# Side-chain substitutions in a minibinder against a GYD domain-containing protein

## The starting design

The starting design was a helical minibinder of 82 residues that laid its second, third and fourth helices against the strands of its target, a GYD domain-containing protein.

Target sequence: MSQLVLYMVKYENDQKRAMVKNPDMRDRAAIHRKAIADFGGRPIAQFGSYGEYDMVYIYEMPDDAALVANLHLTDSFGLAKYSKAIPLMDMEDFVRSMALADETPTDYSPAGE

Starting binder sequence: GEEEVRRMAERLSKMSREELAAELAQALQELLDYHDENPEADEEDPEVKRLQDKMQIILNLLGVGEFAEPVLAVMEEYQRRR

Predicted starting complex, target first:
Amino acid sequence: MSQLVLYMVKYENDQKRAMVKNPDMRDRAAIHRKAIADFGGRPIAQFGSYGEYDMVYIYEMPDDAALVANLHLTDSFGLAKYSKAIPLMDMEDFVRSMALADETPTDYSPAGE
Amino acid sequence: GEEEVRRMAERLSKMSREELAAELAQALQELLDYHDENPEADEEDPEVKRLQDKMQIILNLLGVGEFAEPVLAVMEEYQRRR
């Protein structure tokens, strides 16, 4: 099941410095689009941002494994100071998750009462 | 070109925040639909560039916090329909 993702990233200072110094690394959007395609995904949009985040991306991945593999890879580079990835759940999966919560035996309890 | 982007930026800069959120939602819906109808289209496609530039201008005007909400709403609706 494919997943649309909103991804926002603030780069580490040394990574930004490298982008400034290295012409091949300045177009992070192109590099990101290539990576998404390599994982079988579909790039949709990419934006430069002011302030809290440096870049904002909208893209689609073919499944959770591809989505998370890409994130693992970028995390392993030490590229991001912080990032947020917001994948969207299909409504069918949401409905199924409610049934699963009801059906799964567990002794986990709410903090109150 | 640059002149078209500048004119678009001037037009958008006069809109209220509510109007910008609506423009953003419409632009993203158009972009998703366009990619569905044109699977070979990439970042060099003129329509993709137009919509991308429009959304970039709106991001600059709204900031990330107000940009994300209309975007997520469109993304949710799009996934629901498939």
């Amino acid at each position: 099941m494919s997943q649309l993702v909103l991804y926002m990233v603030k780069y580490e200072n040394d990574q930004k410095r490298a982008m400034v110094k290295n012409p091949d690394m300045r177009d992070r959007a192109a590099i990101h689009r290539k990576a998404i395609a390599d994982f079988g995904g579909r790039p949709i949009a990419q934006f430069g941002s002011y302030g809290e985040y440096d870049m904002v991306y909208i893209y689609e991945m073919p499944d959770d494994a591809a989505l998370v593999a890409n994130l693992h890879l970028t995390d392993s580079f030490g590229l991001a100071k912080y990032s947020k990835a917001i994948p969207l759940m299909d409504m069918e999966d949401f409905v199924r998750s409610m049934a699963l919560a009801d059906e799964t035996p567990t002794d986990y309890s709410p903090a109150g009462e | 070109g640059e002149e078209e982007v500048r004119r678009m930026a001037e037009r958008l800069s006069k809109m209220s925040r509510e109007e910008l959120a609506a423009e953003l939602a419409q632009a993203l819906q158009e972009l998703l639909d366009y990619h569905d109808e044109n699977p070979e289209a990439d970042e060099e496609d003129p329509e993709v560039k137009r919509l991308q530039d429009k959304m970039q201008i709106i991001l600059n005007l709204l900031g990330v916090g107000e940009f994300a909400e209309p975007v997520l709403a469109v993304m949710e609706e799009y996934q629901r329909r498939r």

All structures and binding effects described here were computed, and confirming them would take experiments.

The interface was largely hydrophobic. On binder helix 2, Leu28 met target Ile58, while Leu31, Leu32 and His35 gathered around target Ile44. Binder Gln52, Met55, Gln56 and Leu59 on helix 3, with Phe67 on helix 4, surrounded target Phe47. Further along, helix 4 covered target Leu4, Leu6, Ile86 and Leu88. Salt bridges joined binder Asp36, Glu43 and Arg82 to target Arg42, Arg33 and Glu60, respectively.

Each mutant was built from and compared with the best binder so far, called the template.

## His35→Met/Val71→Ala

Tighter binding was computed for His35→Met/Val71→Ala. Met35 kept the histidine's contact with target Ile44 and also lay against target Arg42. That arginine gave up binder Asp36 and Tyr78 and instead hydrogen-bonded to the binder backbone at Met35, Asn38, Pro39 and Ala41. Ala71, on helix 4, lost the valine's contacts with target Leu6 and Ile58. The new hold on the arginine plausibly outweighed that loss, though neither substitution was tested alone. This mutant became the template.

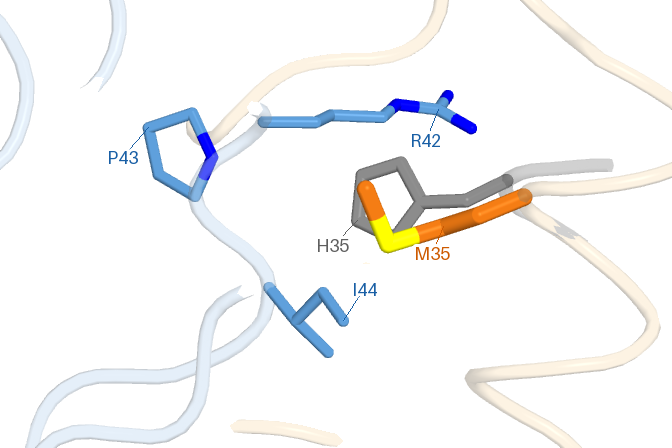
His35→Met beside target Arg42, Pro43 and Ile44, with the old side chain gray, the new one orange and target residues blue. Only one of the repeated predictions is pictured each time, with dashes for its possible hydrogen bonds; the text goes by what most predictions agree on, which may be fewer bonds.

## Glu43→Gln/Val64→Ile

Once Glu43→Gln/Val64→Ile was in place, the binder was predicted to bind far more loosely. Glu43, in a binder loop, had paired with target Arg33, and binder Val64 had touched target Met8, Tyr53 and Val56. The mutant could not be placed reliably, so lost charge and added bulk were only possible causes. The template was kept.

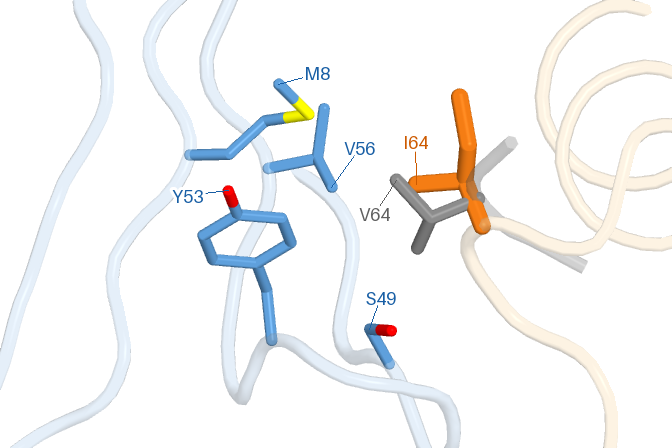
Val64→Ile with target Met8, Ser49, Tyr53 and Val56.

## Val64→Ile/Glu76→Ala

Predicted affinity for Val64→Ile/Glu76→Ala, both on helix 4, fell sharply. Ile64 reached the same target residues as valine, but Ala76 lost the glutamate's contact with target Leu88. Target Arg42 also left the binder loop's backbone and returned to binder Asp36. Either loss may have mattered, and neither substitution was retained.

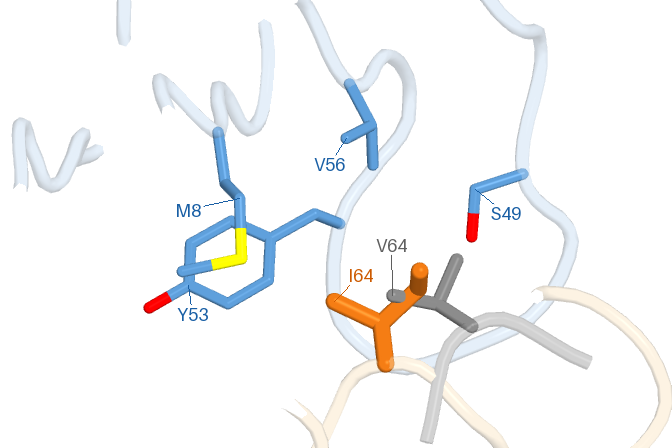
Val64→Ile among target Met8, Ser49, Tyr53 and Val56.

## Leu31→Tyr/Gln56→Tyr

Were the binder to take on Leu31→Tyr/Gln56→Tyr, the expected result would be a large loss of binding. Leu31 had rested on target Ile44, while Gln56 had lain against target Phe47 and hydrogen-bonded to the backbone of target Gly48. Two aromatic rings may have been too bulky here, although no dependable complex emerged to show it. The template stood.

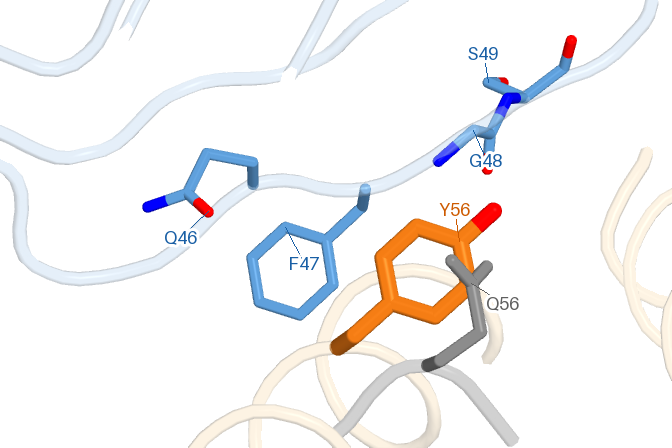
Gln56→Tyr, overlaid on the template's pose, with target Gln46, Phe47, Gly48 and Ser49.

## Lys49→Ala/Pro70→Ile

What Lys49→Ala/Pro70→Ile produced was tighter predicted binding. Neither position touched the target steadily, before or after. Elsewhere, binder Ala68 gained target Met8 and binder Arg80 gained target Met91, while binder Leu59 and Val64 lost target Val56, and Val64 also left target Met8. Proline disrupts helical hydrogen bonding, so replacing it may have resettled helix 4, but direct contacts did not explain the gain. Both substitutions entered the template.

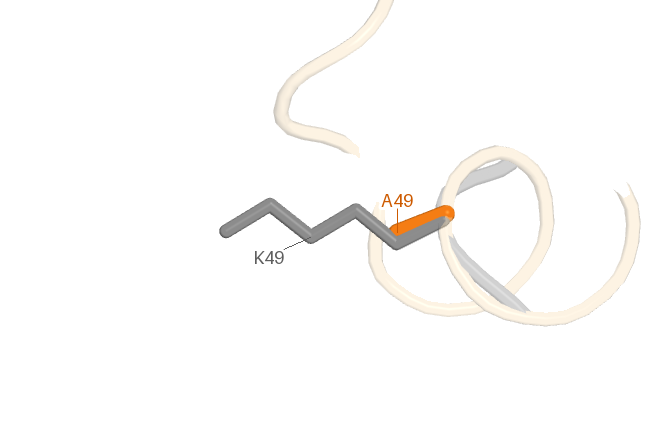
Lys49→Ala, with no target residue near enough to be drawn.

## Asn60→Leu/Ala68→Asp

Much weaker binding was computed for Asn60→Leu/Ala68→Asp. Asn60 had only grazed target Gly48, whereas Ala68 had sat against target Met8. Burying a carboxylate beside methionine was probably costly, though the mutant's placement was too uncertain to tell. The pair was dropped.

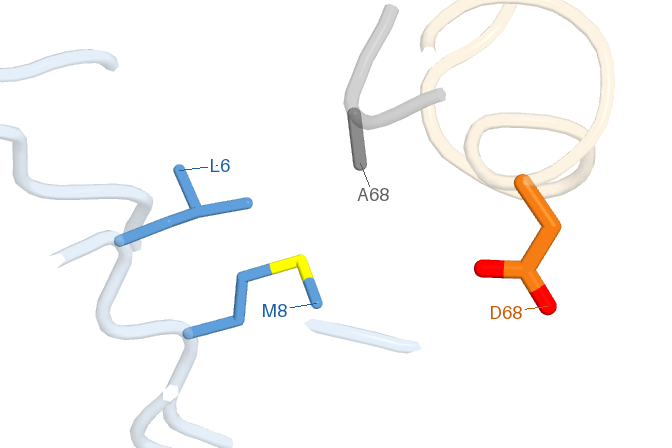
Ala68→Asp, overlaid on the template's pose, with target Leu6 and Met8.

## Gln52→Asn/Met75→Phe

With Gln52→Asn/Met75→Phe installed, the modelled binder held the target far more loosely. The shorter Asn52 lost the glutamine's hydrogen bonds to target Gln46 and only brushed target Phe47. Phe75 kept most of the methionine's hydrophobic partners but lost target Val5. Both a shorter reach and a rigid ring could have spoiled the fit. The template was unchanged.

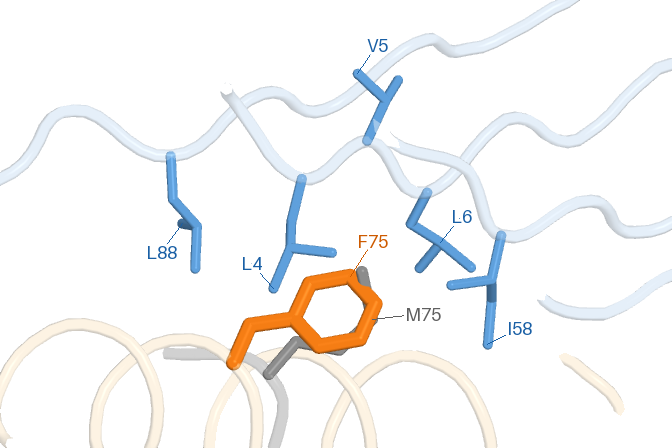
Met75→Phe with target Leu4, Val5, Leu6, Ile58 and Leu88.

## Glu43→Leu/Met75→Asn

Predicted affinity for Glu43→Leu/Met75→Asn dropped steeply. Leu43 touched target Arg33 and Gln46 but could not form the glutamate's salt bridge. Asn75 kept target Leu4 and Leu88 while losing target Val5, Leu6 and Ile58, suggesting that a small amide covered this hydrophobic patch poorly. Neither substitution was carried forward.

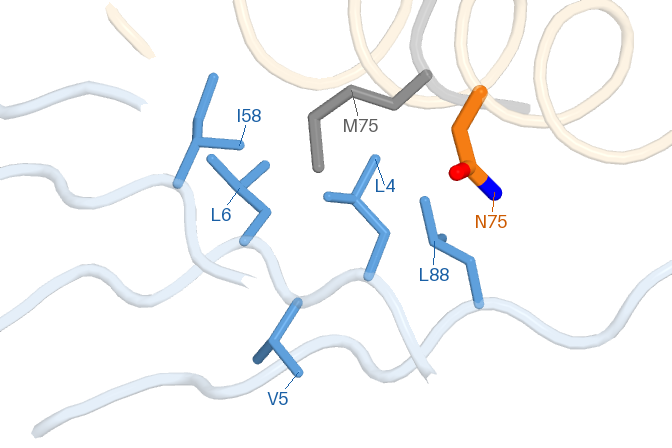
Met75→Asn with target Leu4, Val5, Leu6, Ile58 and Leu88.

## Leu28→Lys/Ala41→Asn

Giving the binder Leu28→Lys/Ala41→Asn would, by prediction, cost much of its binding. Leu28 had contacted target Ile58, an unlikely partner for a charged lysine, and the backbone of Ala41 had bonded to target Arg42. Without a trustworthy model of the complex, the cause stayed open. The template remained.

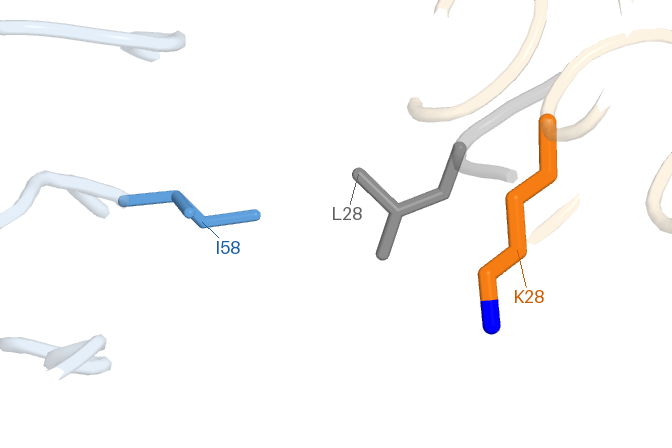
Leu28→Lys, overlaid on the template's pose, with target Ile58.

## Gln52→Leu/Ala68→Val

Gln52→Leu/Ala68→Val produced tighter computed binding. Leu52 gave up the hydrogen bonds to target Gln46, kept target Phe47 and added target Ala45. Val68 met target Met8, as alanine had, and binder Gln79 lost its hydrogen bond to the backbone of target Leu4. Extra nonpolar surface at one or both sites apparently repaid the lost polar bonds. This mutant became the template.

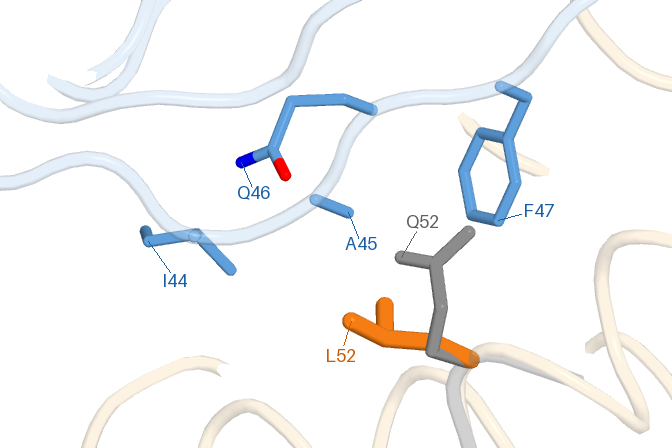
Gln52→Leu with target Ile44, Ala45, Gln46 and Phe47.

## Leu28→Lys/Glu76→Met

The computed effect of Leu28→Lys/Glu76→Met was much weaker binding. Leu28 and Glu76 had touched target Ile58 and Leu88, respectively, and the mutant had no well-defined binding mode. A second loss involving Lys28 cast suspicion on the charge, without clearing Met76. Both were discarded.

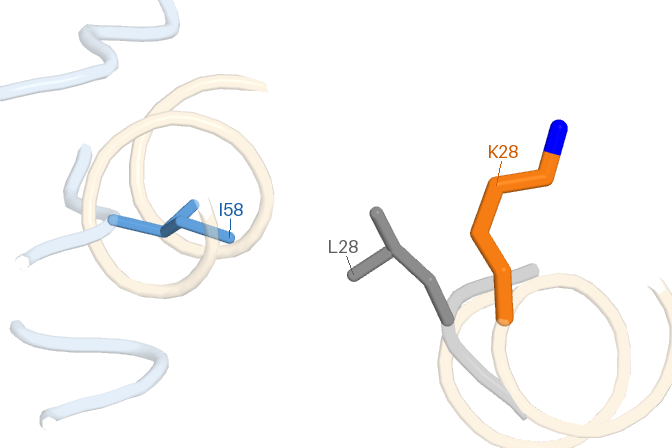
Leu28→Lys beside target Ile58, superimposed on the template's pose.

## Leu31→Ser/Glu43→Gln

Once it carried Leu31→Ser/Glu43→Gln, the binder was expected to bind far more loosely. The small Ser31 lost the leucine's contact with target Ile44, and Gln43 stayed against target Arg33 without a salt bridge. Binder Val64 also left target Tyr53. Lost hydrophobic cover and lost charge pairing could each have contributed. The template was kept.

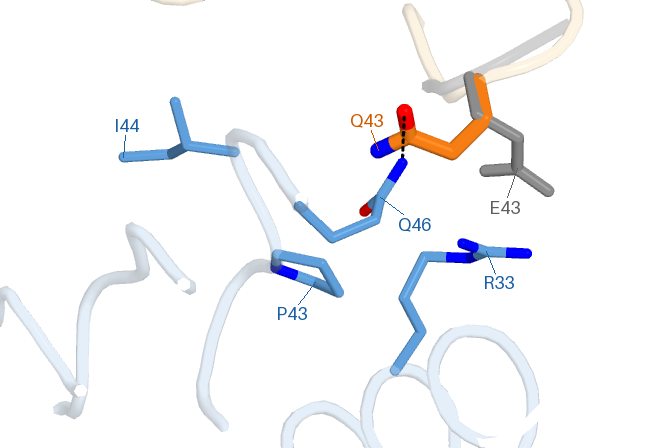
Glu43→Gln with target Arg33, Pro43, Ile44 and Gln46.

## Leu52→Ile/Phe67→Tyr

Predicted affinity for Leu52→Ile/Phe67→Tyr went down greatly. Both original residues had bordered target Phe47, and the mutant found no convincing placement. A shifted branch point and an added hydroxyl are modest changes, so this cluster may have had little room for adjustment. The pair was set aside.

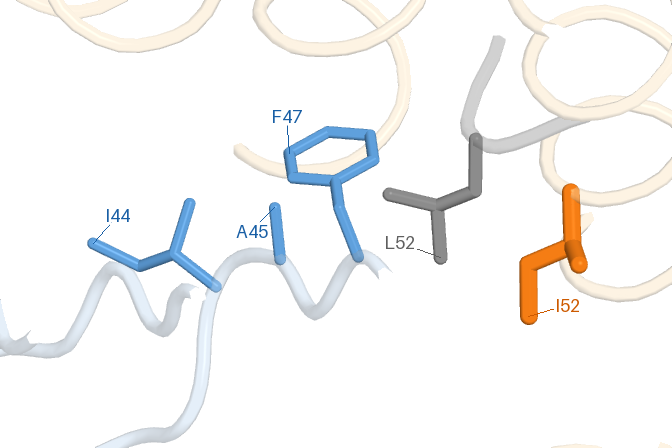
Leu52→Ile with target Ile44, Ala45 and Phe47.

## Met55→Leu/Gln56→Ile

Were Met55→Leu/Gln56→Ile introduced, a large loss of binding would be expected. Both positions had contacted target Phe47, and an isoleucine side chain could not replace the glutamine's hydrogen bond to target Gly48. The new contacts were uncertain, but hydrophobicity alone seemed insufficient here. The template stood.

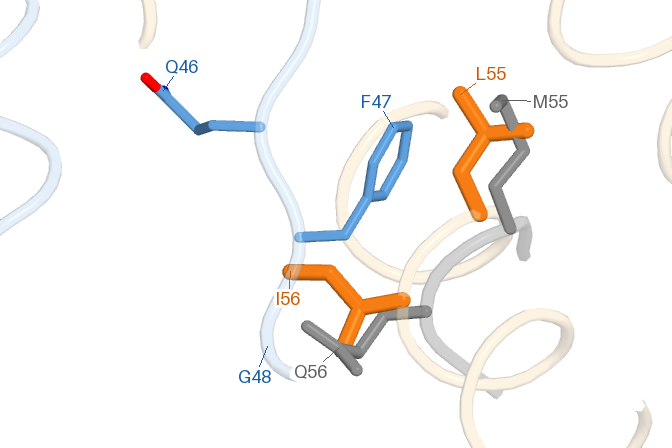
Met55→Leu/Gln56→Ile with target Gln46, Phe47 and Gly48.

## Asn38→Tyr/Gln56→Val

What Asn38→Tyr/Gln56→Val yielded was far weaker predicted binding. Val56 removed the amide that had bonded to target Gly48, and Tyr38 may have disturbed the binder loop holding target Arg42. No reliable complex was available to separate these explanations, and neither substitution was kept.

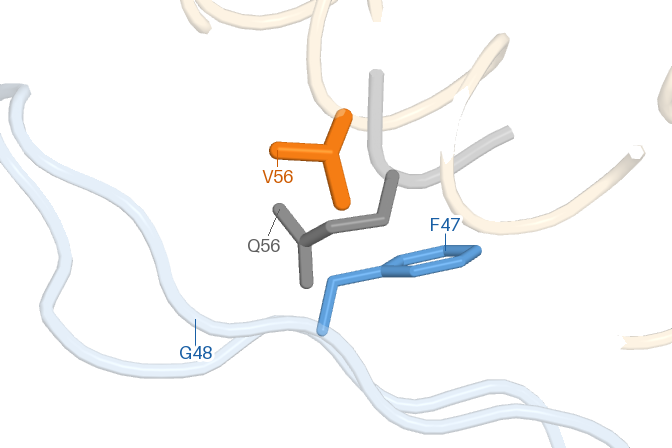
Gln56→Val with target Phe47 and Gly48.

## Gln56→Phe/Phe67→Lys

Greatly weakened binding was computed for Gln56→Phe/Phe67→Lys. Phe56 offered no side-chain hydrogen bond to target Gly48, and Lys67 put a charge where a ring had met target Phe47. Both were plausible penalties, though the mutant's position on the target was unresolved. The template remained.

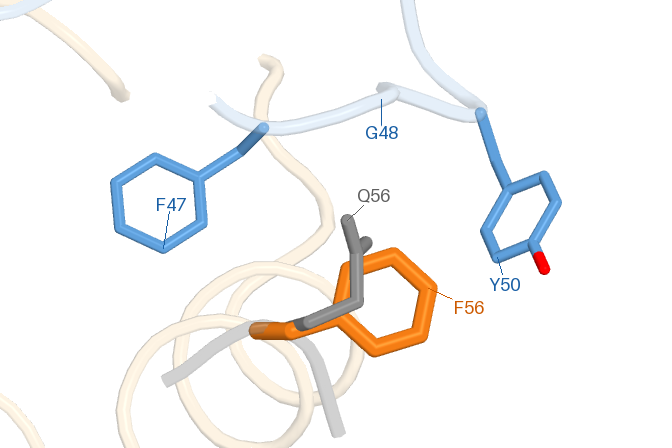
Gln56→Phe with target Phe47, Gly48 and Tyr50.

## Met35→Ser/Leu59→Asn

With Met35→Ser/Leu59→Asn in place, the modelled binder bound much more loosely. Ser35 hydrogen-bonded to target Arg42 but lost the methionine's packing against it and target Ile44, and the binder loop's bonds to that arginine disappeared. Asn59 traded contact with target Phe47 for hydrogen bonds to target Gly48 and Ser49. The new polar bonds apparently fell short of what they replaced, and the mutant was dropped.

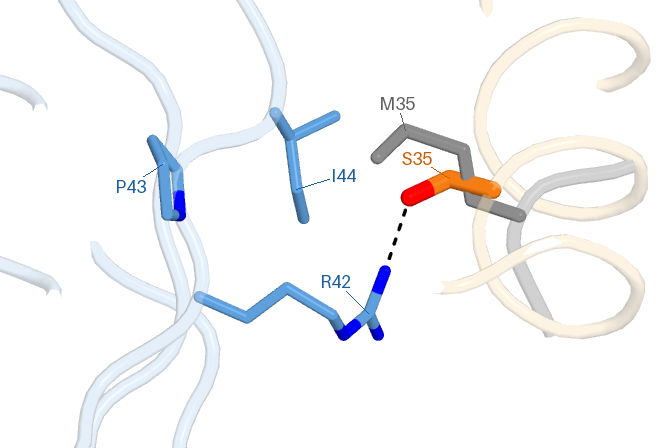
Met35→Ser with target Arg42, Pro43 and Ile44.

## Gln56→Asn/Glu76→Asp

Predicted affinity for Gln56→Asn/Glu76→Asp went down. Each side chain kept its functional group but lost one methylene. Asn56 still touched target Phe47 but no longer bonded to target Gly48, Asp76 scarcely reached target Leu88, and binder Leu59 lost target Ser49. Length therefore seemed to matter at one or both sites. The template was unchanged.

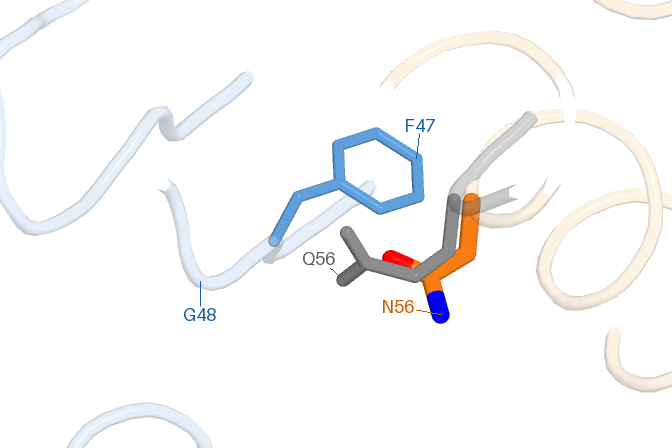
Gln56→Asn with target Phe47 and Gly48.

## Leu72→Ile/Met75→Gln

Taking on Leu72→Ile/Met75→Gln would bring a large predicted loss of binding. Leu72 had covered target Leu6 and Ile86, and Met75 had covered target Val5, Leu6, Ile58 and Leu88. Altered branching and a polar amide may have suited this surface poorly, although the complex could not be modelled with confidence. Neither was retained.

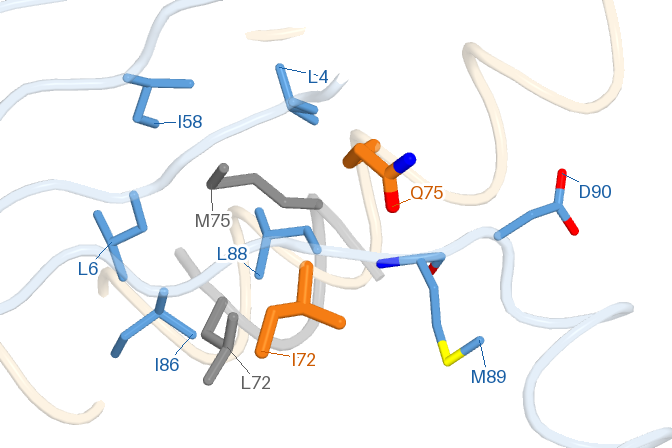
Leu72→Ile/Met75→Gln with target residues including Leu4, Leu6, Ile58, Ile86 and Leu88.

## The final design

The best design carried His35→Met/Lys49→Ala/Gln52→Leu/Ala68→Val/Pro70→Ile/Val71→Ala. It was predicted to bind far better than the starting design, with a confidently modelled interface.

Final binder sequence: GEEEVRRMAERLSKMSREELAAELAQALQELLDYMDENPEADEEDPEVARLLDKMQIILNLLGVGEFVEIALAVMEEYQRRR

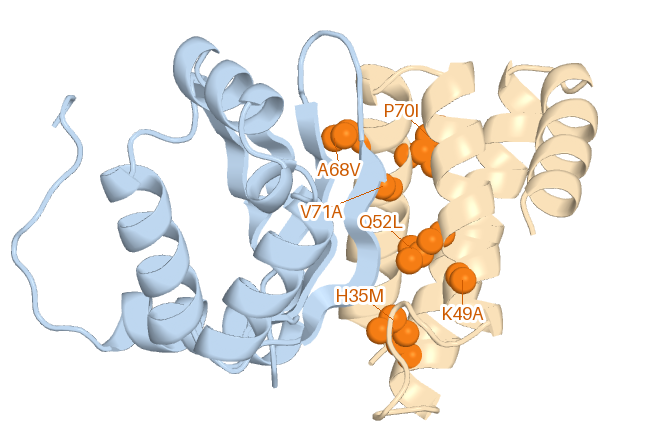
The final complex, with the target pale blue, the binder pale orange and side chains that differ from the start as orange spheres.

## What this target wants from a binder

Because substitutions came in pairs, preferences at single positions remained inferences. The predictions favored closely fitted hydrophobic side chains over the target's strands: binder Leu31, Leu32 and Met35 on target Ile44; binder Leu52, Met55, Leu59 and Phe67 around target Phe47; and binder Leu28, Leu72 and Met75 across target Leu6, Ile58, Ile86 and Leu88. They also favored a small nonpolar residue at binder position 68, facing target Met8, and possibly a helix 4 without Pro70.

The favored polar groups had specific partners. Binder Glu43 supplied a negative charge for target Arg33, binder Gln56 an amide long enough to reach the backbone of target Gly48, and the loop after helix 2 a set of backbone hydrogen bonds for target Arg42.

The changes to avoid, by these predictions, were charges at binder positions 28, 67 and 68, small polar residues at 31, 35, 59 and 75, and replacement of Glu43 or Gln56. Even conservative changes of shape at binder positions 52, 55, 64, 72 and 76 appeared only in mutants with weaker predicted binding.